# Mutating a helical minibinder against bacterial glutaredoxin

Target, a bacterial glutaredoxin: MANIEIYTKATCPFCHRAKALLNSKGVTFQELPIDGDAIKREEMIQRSGRTTVPQIFIDAQHIGGCDDLYALDGPWWTRSPAELRDFRTI

Starting binder, 68 residues: SPLETIRRNLDEFILFARVFVIVARYLRRAVREGDPDRARELLEDLEMSYDAMRSAGPRLQRAIEAAQ

In silico complex, binder last:
């Protein structure tokens, strides 16, 4: 299962839309509200290089915002054990 | 399916409408509290939410028409 983090503001419609997509896939995610939280906002900026919400990370990789999440192809919300096996030697 | 397309567009319309109400309530509070800078920021959020909702309406109408 993918590790999903999303930085949000309560009044951002595209934050709500991105969460609706995540919920539609039946995945869990960690919501990181920046409302009134300067430390969390700075964390988002440092990790993403962006000042806007939402910002989405999958397995610590910066995906981008709502449009970037919708643009992903394939079952990004799942991880297969085969991906881990491919990096092992016998 | 045409019905699934209608359902998805309706859900999106409802989502943006709910956010619009949320933002409107925040704006009302900022005005009541006399915080003009916060009110200005919330007005921008309100306009964004309204524009999102406005764009969803025609998509829903087209989905309904396509199902006929």
């Amino acid at each position: 299962m993918a590790n999903i983090e999303i930085y949000t503001k309560a009044t951002c419609p595209f934050c709500h839309r991105a969460k609706a997509l995540l919920n539609s896939k039946g995945v869990t995610f960690q919501e990181l509200p920046i409302d009134g939280d300067a430390i969390k906002r700075e964390e988002m900026i440092q990790r993403s290089g962006r000042t806007t919400v939402p910002q989405i990370f999958i397995d610590a990789q910066h995906i981008g915002g709502c449009d970037d999440l919708y643009a992903l192809d394939g079952p990004w919300w799942t991880r297969s054990p085969a991906e881990l096996r491919d990096f092992r030697t016998i | 399916s045409p019905l699934e397309t209608i359902r998805r567009n309706l859900d999106e319309f409802i989502l943006f409408a709910r956010v619009f109400v949320i933002v409107a309530r925040y704006l009302r509070r900022a005005v009541r509290e006399g915080d003009p800078d916060r009110a200005r920021e919330l007005l921008e959020d309100l306009e964004m939410s309204y524009d999102a909702m406005r764009s969803a309406g025609p998509r829903l109408q087209r989905a309904i028409e396509a199902a006929q």

The site on the target runs from a loop (Lys9, Ala10, Thr11, Cys12) into a helix carrying Pro13, Phe14, His16 and Arg17. On the binder's first helix, Glu12 forms a salt bridge with target Arg17, while Leu15, Phe16 and Val19 cover the target's Pro13, His16 and Arg17. Binder Val23 and Tyr26 meet target Thr11. From the binder's second helix, Leu42 and Asp45 also touch that threonine, Asp45 through a hydrogen bond, and Met48 rests on target Pro13 and Phe14.

All structures and outcomes here are computed predictions, and none comes from an assay.

## Round 1: Ile22→Val, Tyr26→Asn, Ser49→Met

From what the model says, these mutations likely diminish binding sharply. In the starting binder, Tyr26 lies against target Thr11, while Ile22 and Ser49 graze target Ala10 and Pro13, respectively. The variant cannot be placed reliably, so its contacts are unknown. Losing the ring or crowding the proline could each be responsible. The starting design remains the running best.

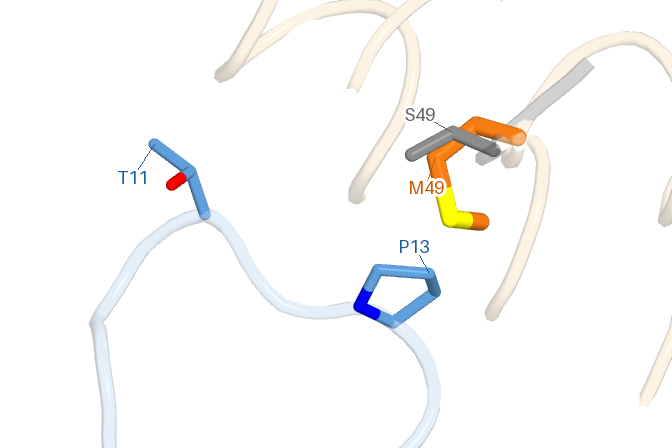
Ser49→Met overlaid on the earlier pose near target Thr11 and Pro13, with the old side chain gray, the new one orange and target residues blue. Here and below, any dashes link polar atoms that lie close in one sampled model; the text counts only contacts that most of the models share.

## Round 2: Phe16→Tyr, Val19→Glu, Tyr26→Arg, Asp45→Asn

For this variant, we'd expect binding to be far weaker than the running best's. Every mutation falls on an interface residue: binder Phe16 and Val19 sit on the target helix around Pro13, and binder Tyr26 and Asp45 meet target Thr11. No convincing complex emerges afterward. Burying a glutamate against proline may be costly, but the other mutations are suspects too. None is kept.

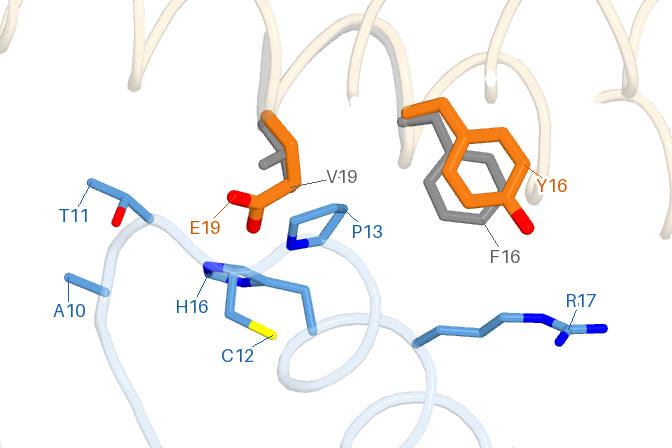
Val19→Glu and Phe16→Tyr overlaid on the earlier pose, near target residues including Pro13, His16 and Arg17.

## Round 3: Val23→Leu

The predicted change in binding for Val23→Leu is a large decrease. Binder Val23 nestles against target Thr11, and with leucine the model finds no dependable binding mode. Both side chains are hydrophobic, so shape is the likely cause: leucine reaches farther and branches later, which this spot may not accommodate. Valine stays.

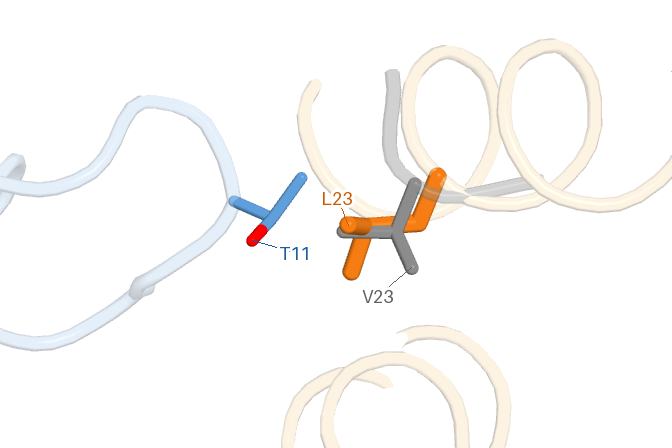
Val23→Leu overlaid on the earlier pose beside target Thr11.

## Round 4: Ile22→Tyr

According to the model, Ile22→Tyr likely has little effect on binding. Binder Ile22 only brushes target Ala10, whereas the tyrosine settles against target Thr11. The new contact brings no evident benefit, which suggests a peripheral position with room for a ring. The running best is unchanged.

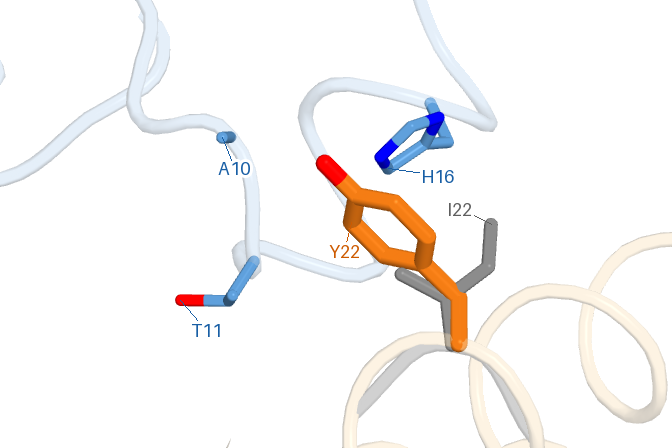
Ile22→Tyr near target Ala10, Thr11 and His16, with the old binder overlaid on the new pose.

## Round 5: Arg8→Phe, Glu12→Asp, Gln61→Arg

We'd expect this variant to bind more strongly than the running best. Binder Arg8 has no lasting contact with the target, but Phe8 reaches target Tyr70. Binder Asp12 preserves the salt bridge to target Arg17 on a shorter side chain, and position 61 stays out of the interface. The aromatic pairing is a plausible source of the gain, since it can bury more nonpolar surface, although it is not tested alone. All three mutations carry forward.

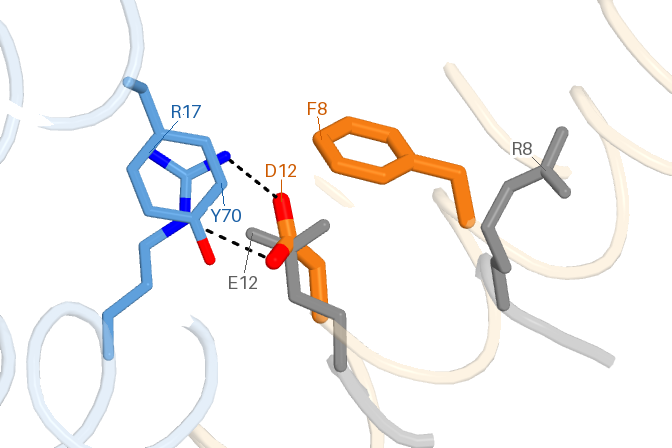
Glu12→Asp and Arg8→Phe with target Arg17 and Tyr70.

## Round 6: Tyr26→Glu

The computed change in binding for Tyr26→Glu is negligible. The binder's ring leans on target Thr11, while the glutamate finds no consistent partner. That packing therefore seems dispensable in this design, or is offset by some benefit of the negative charge. Tyr26 is retained.

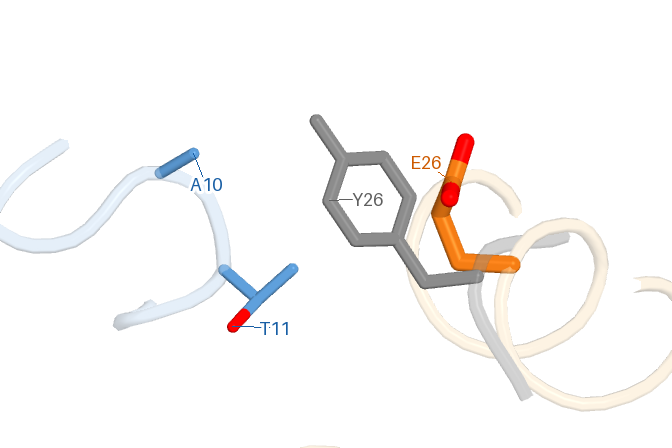
Tyr26→Glu beside target Ala10 and Thr11.

## Round 7: Leu42→Phe

From what the model says, Leu42→Phe likely enhances binding. This residue on the binder's second helix contacts target Thr11 both before and after. With the partner unchanged, the gain may come from fit, the broad ring covering the threonine more fully than leucine does. Phe42 joins the running best.

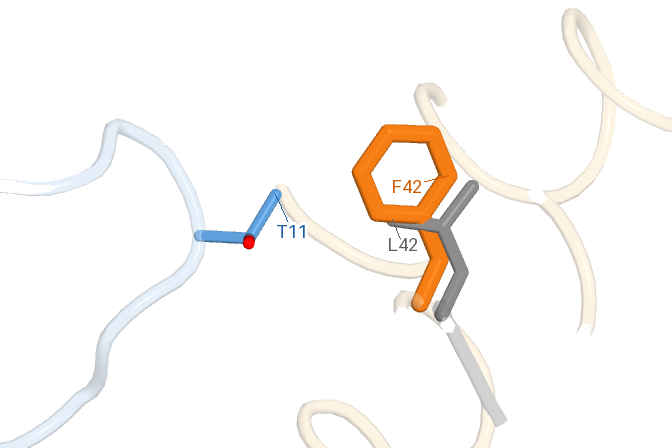
Leu42→Phe beside target Thr11.

## Round 8: Asp12→Gly, Ile22→Thr, Glu41→Leu

For this variant, we'd expect much weaker binding. In the running best, binder Asp12 and Glu41 form salt bridges with target Arg17 and Lys9, respectively, and binder Ile22 skims target His16. The variant has no trustworthy placement. Neither glycine nor leucine can pair with a positive charge, and glycine may also loosen the helix, but the effects cannot be separated. The mutations are dropped.

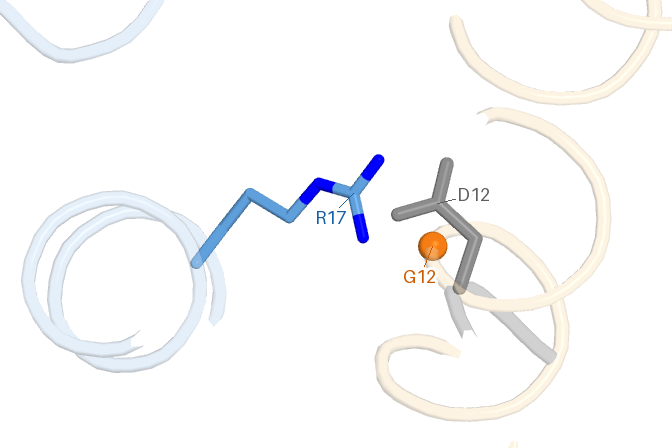
Asp12→Gly beside target Arg17.

## Round 9: Glu4→Asp

Predicted binding shows essentially no change for Glu4→Asp. Neither side chain engages the target from this spot early in the binder's first helix, and the charge is conserved. Elsewhere, binder Asp45 picks up a contact with target Pro13, to no apparent advantage. The running best stands.

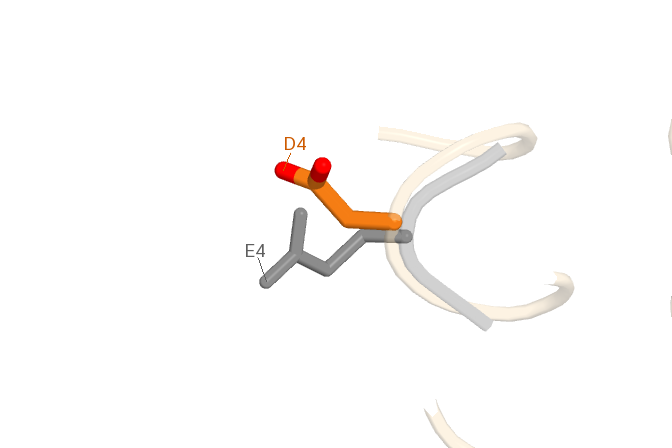
Glu4→Asp, with no target residue near enough to draw.

## Round 10: Val19→Ile, Val23→Ala, Phe42→Asp

The model indicates that these mutations likely diminish binding greatly. Beforehand, binder Val19 touches target Pro13 and His16, and binder Val23 and Phe42 touch target Thr11. Afterward, the docking is uncertain. Alanine and aspartate would remove nonpolar cover from the threonine, which may explain the loss, though the bulkier isoleucine could contribute. None carries forward.

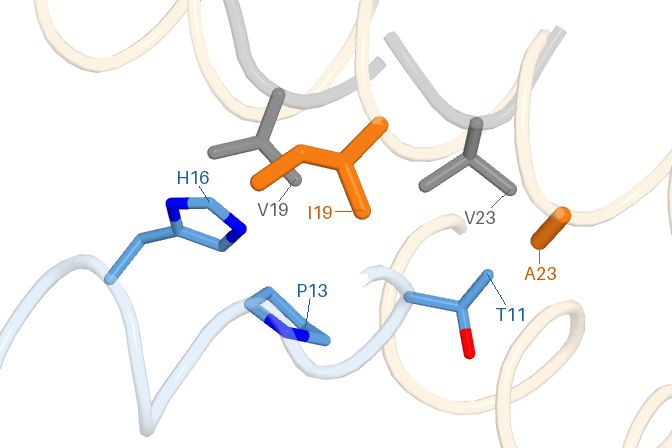
Val19→Ile and Val23→Ala with target Thr11, Pro13 and His16.

## Round 11: Phe8→Thr, Val19→Ile, Tyr26→Lys, Ile64→Leu

Here we'd expect binding far weaker than the running best's. The binder gives up the Phe8 ring on target Tyr70 and the Tyr26 ring on target Ala10 and Thr11. Its residue 19 grows beside target Pro13 and His16, while its Ile64 has no regular target contact to lose. The new complex is too uncertain to interpret, and no single mutation can be blamed. All are discarded.

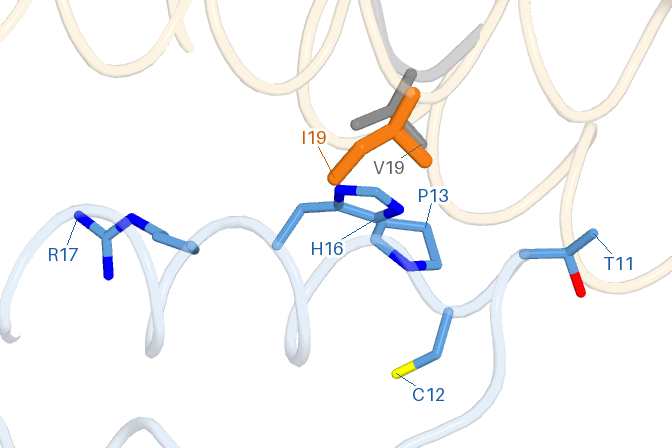
Val19→Ile overlaid on the earlier pose, near target residues including Pro13 and His16.

## Round 12: Glu4→Asp, Asp11→Asn, Val19→Ser, Ser49→Ala

The predicted change in binding for this set is an increase. Binder Ser19 keeps valine's packing against target Pro13 and His16 and adds a hydrogen bond to the histidine. Binder Ala49 touches target Pro13 as serine does, but offers that nonpolar ring a methyl group. Binder Ile22 also now rests on target His16, while binder positions 4 and 11 remain out of contact.

Glu4→Asp alone makes little difference in round 9, so positions 19 and 49 are the likelier contributors, though neither is isolated. All four mutations enter the running best.

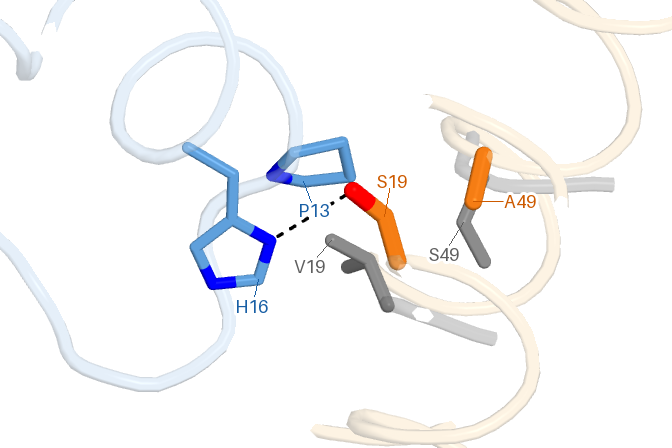
Val19→Ser and Ser49→Ala with target Pro13 and His16.

## Round 13: Tyr26→Lys

Going by the model, Tyr26→Lys likely diminishes binding severely. Binder Tyr26 covers target Ala10 and Thr11, and the lysine variant yields no credible complex. Glutamate is tolerated here in round 6, so losing the ring seems an incomplete explanation. A positive charge may be unwelcome near the loop bearing target Lys9, although the two rounds start from different designs. Tyr26 stays.

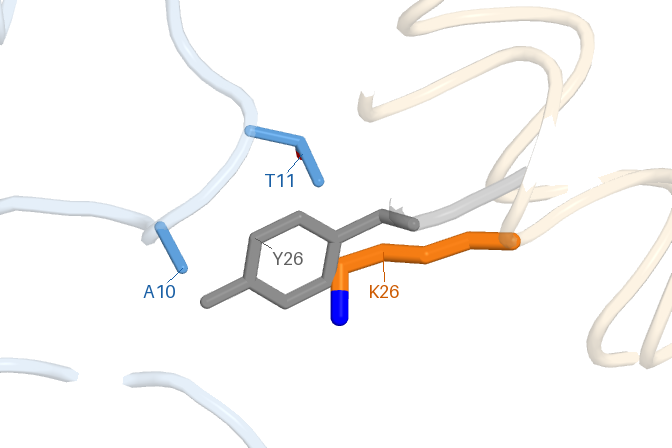
Tyr26→Lys beside target Ala10 and Thr11.

## Round 14: Asp12→Gln, Ile22→Val, Asp45→Glu, Met48→Glu

For this variant, expected binding falls far below the running best's. Binder Asp12 pairs with target Arg17, Ile22 touches target His16, Asp45 hydrogen-bonds to target Thr11, and Met48 lies over target Pro13 and Phe14. Once they are replaced, the model cannot settle on a placement. The lost salt bridge and a charge facing nonpolar rings are both plausible causes. The set is not kept.

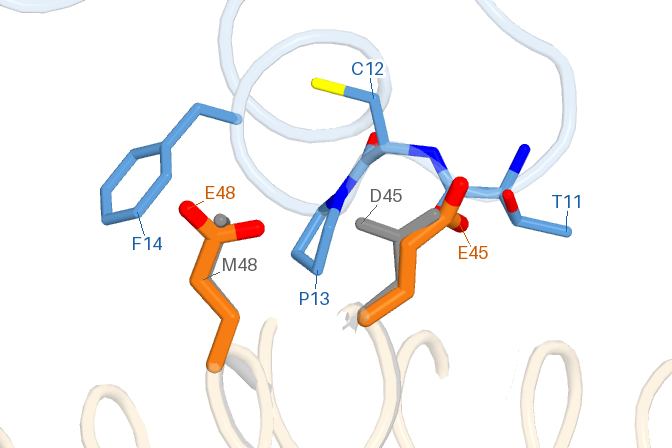
Asp45→Glu and Met48→Glu overlaid on the earlier pose near target Thr11, Cys12, Pro13 and Phe14.

## Round 15: Phe20→Ala

Computed binding is about the same after Phe20→Ala. Although binder position 20 neighbors interface residues, neither side chain makes a persistent target contact, which probably explains why so large a truncation is tolerated. The running best keeps Phe20.

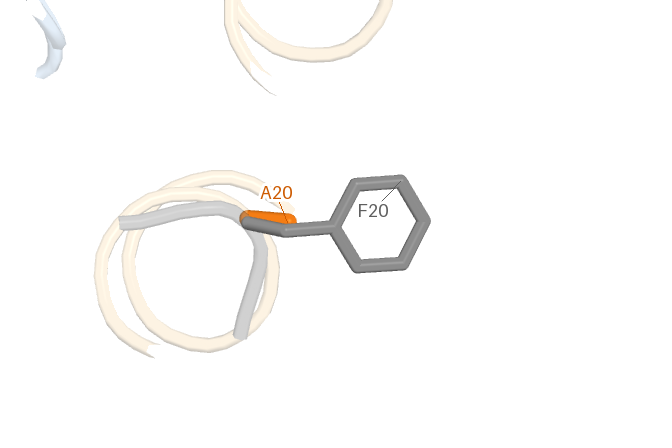
Phe20→Ala, with no target residue close enough to show.

## Round 16: Phe16→Tyr

From what the model says, Phe16→Tyr likely weakens binding by a wide margin. Binder Phe16 fits against target Pro13, Phe14 and Arg17. Tyrosine keeps the latter two and gains a hydrogen bond to the arginine, but loses the proline. The hydroxyl may shift the ring or be costly to strip of water, and the new bond apparently does not compensate. Phe16 stays.

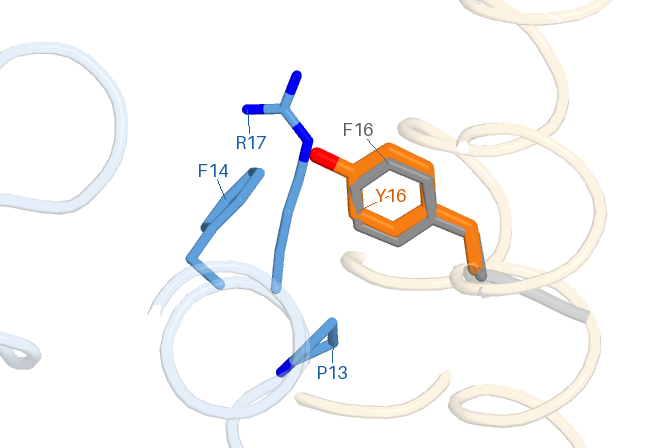
Phe16→Tyr with target Pro13, Phe14 and Arg17.

## Round 17: Ile22→Leu

For the Ile22→Leu variant, we'd expect binding on par with the running best's. Binder Ile22 sits against target His16, whereas leucine only grazes target Ala10 and His16. Binder Ser19 also loses its packing on the histidine. These contacts do not explain the unchanged outcome, though position 22 also accepts tyrosine in round 4. Ile22 is retained.

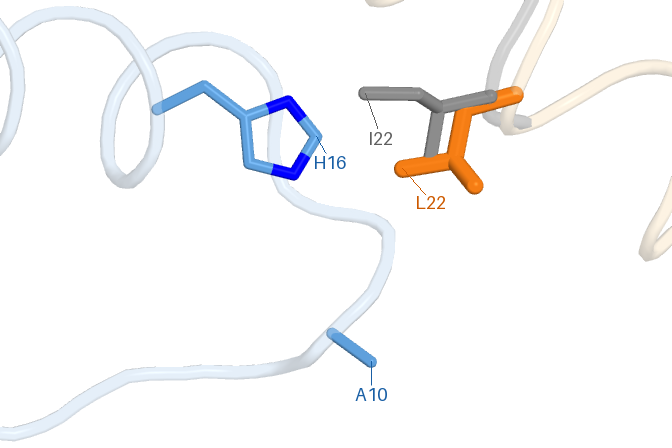
Ile22→Leu beside target Ala10 and His16.

## The overall best design

The round 12 design is the best overall, with far stronger predicted binding than the start and a confidently modelled interface. It carries Glu4→Asp, Arg8→Phe, Asp11→Asn, Glu12→Asp, Val19→Ser, Leu42→Phe, Ser49→Ala and Gln61→Arg.

Final sequence: SPLDTIRFNLNDFILFARSFVIVARYLRRAVREGDPDRAREFLEDLEMAYDAMRSAGPRLRRAIEAAQ

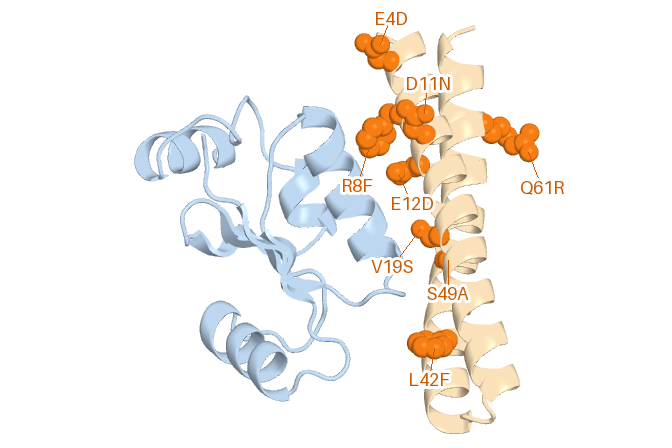
The final complex, with the target pale blue, the binder pale orange and side chains that differ from the start as orange spheres.

## What this target wants from a binder

The predictions favor closely fitted nonpolar side chains around target Thr11, Pro13 and Phe14. Single mutations give the clearest evidence: the binder does better with phenylalanine than tyrosine at 16, valine than leucine at 23, and phenylalanine than leucine at 42. Binder Met48, Ala49 and the hydrogen-bonding Asp45 complete this patch, though none is tested alone.

Beyond that patch, the favored binder offers a small hydrogen-bonding residue at 19 to target His16, leucine at 15 to target His16 and Arg17, an acid at 12 to target Arg17, and an aromatic ring at 8 to target Tyr70. These preferences rest on modelled contacts and combined mutations, so they are less certain. Binder positions 4 and 20 tolerate the substitutions tried, and 22 accepts tyrosine or leucine.

The predictions argue against lysine at binder position 26 and, more tentatively, against removing the acids facing target Arg17 and Lys9 or placing charges at binder positions 19, 42 and 48. At positions 16 and 23, even an added hydroxyl or one more carbon can sharply reduce predicted binding.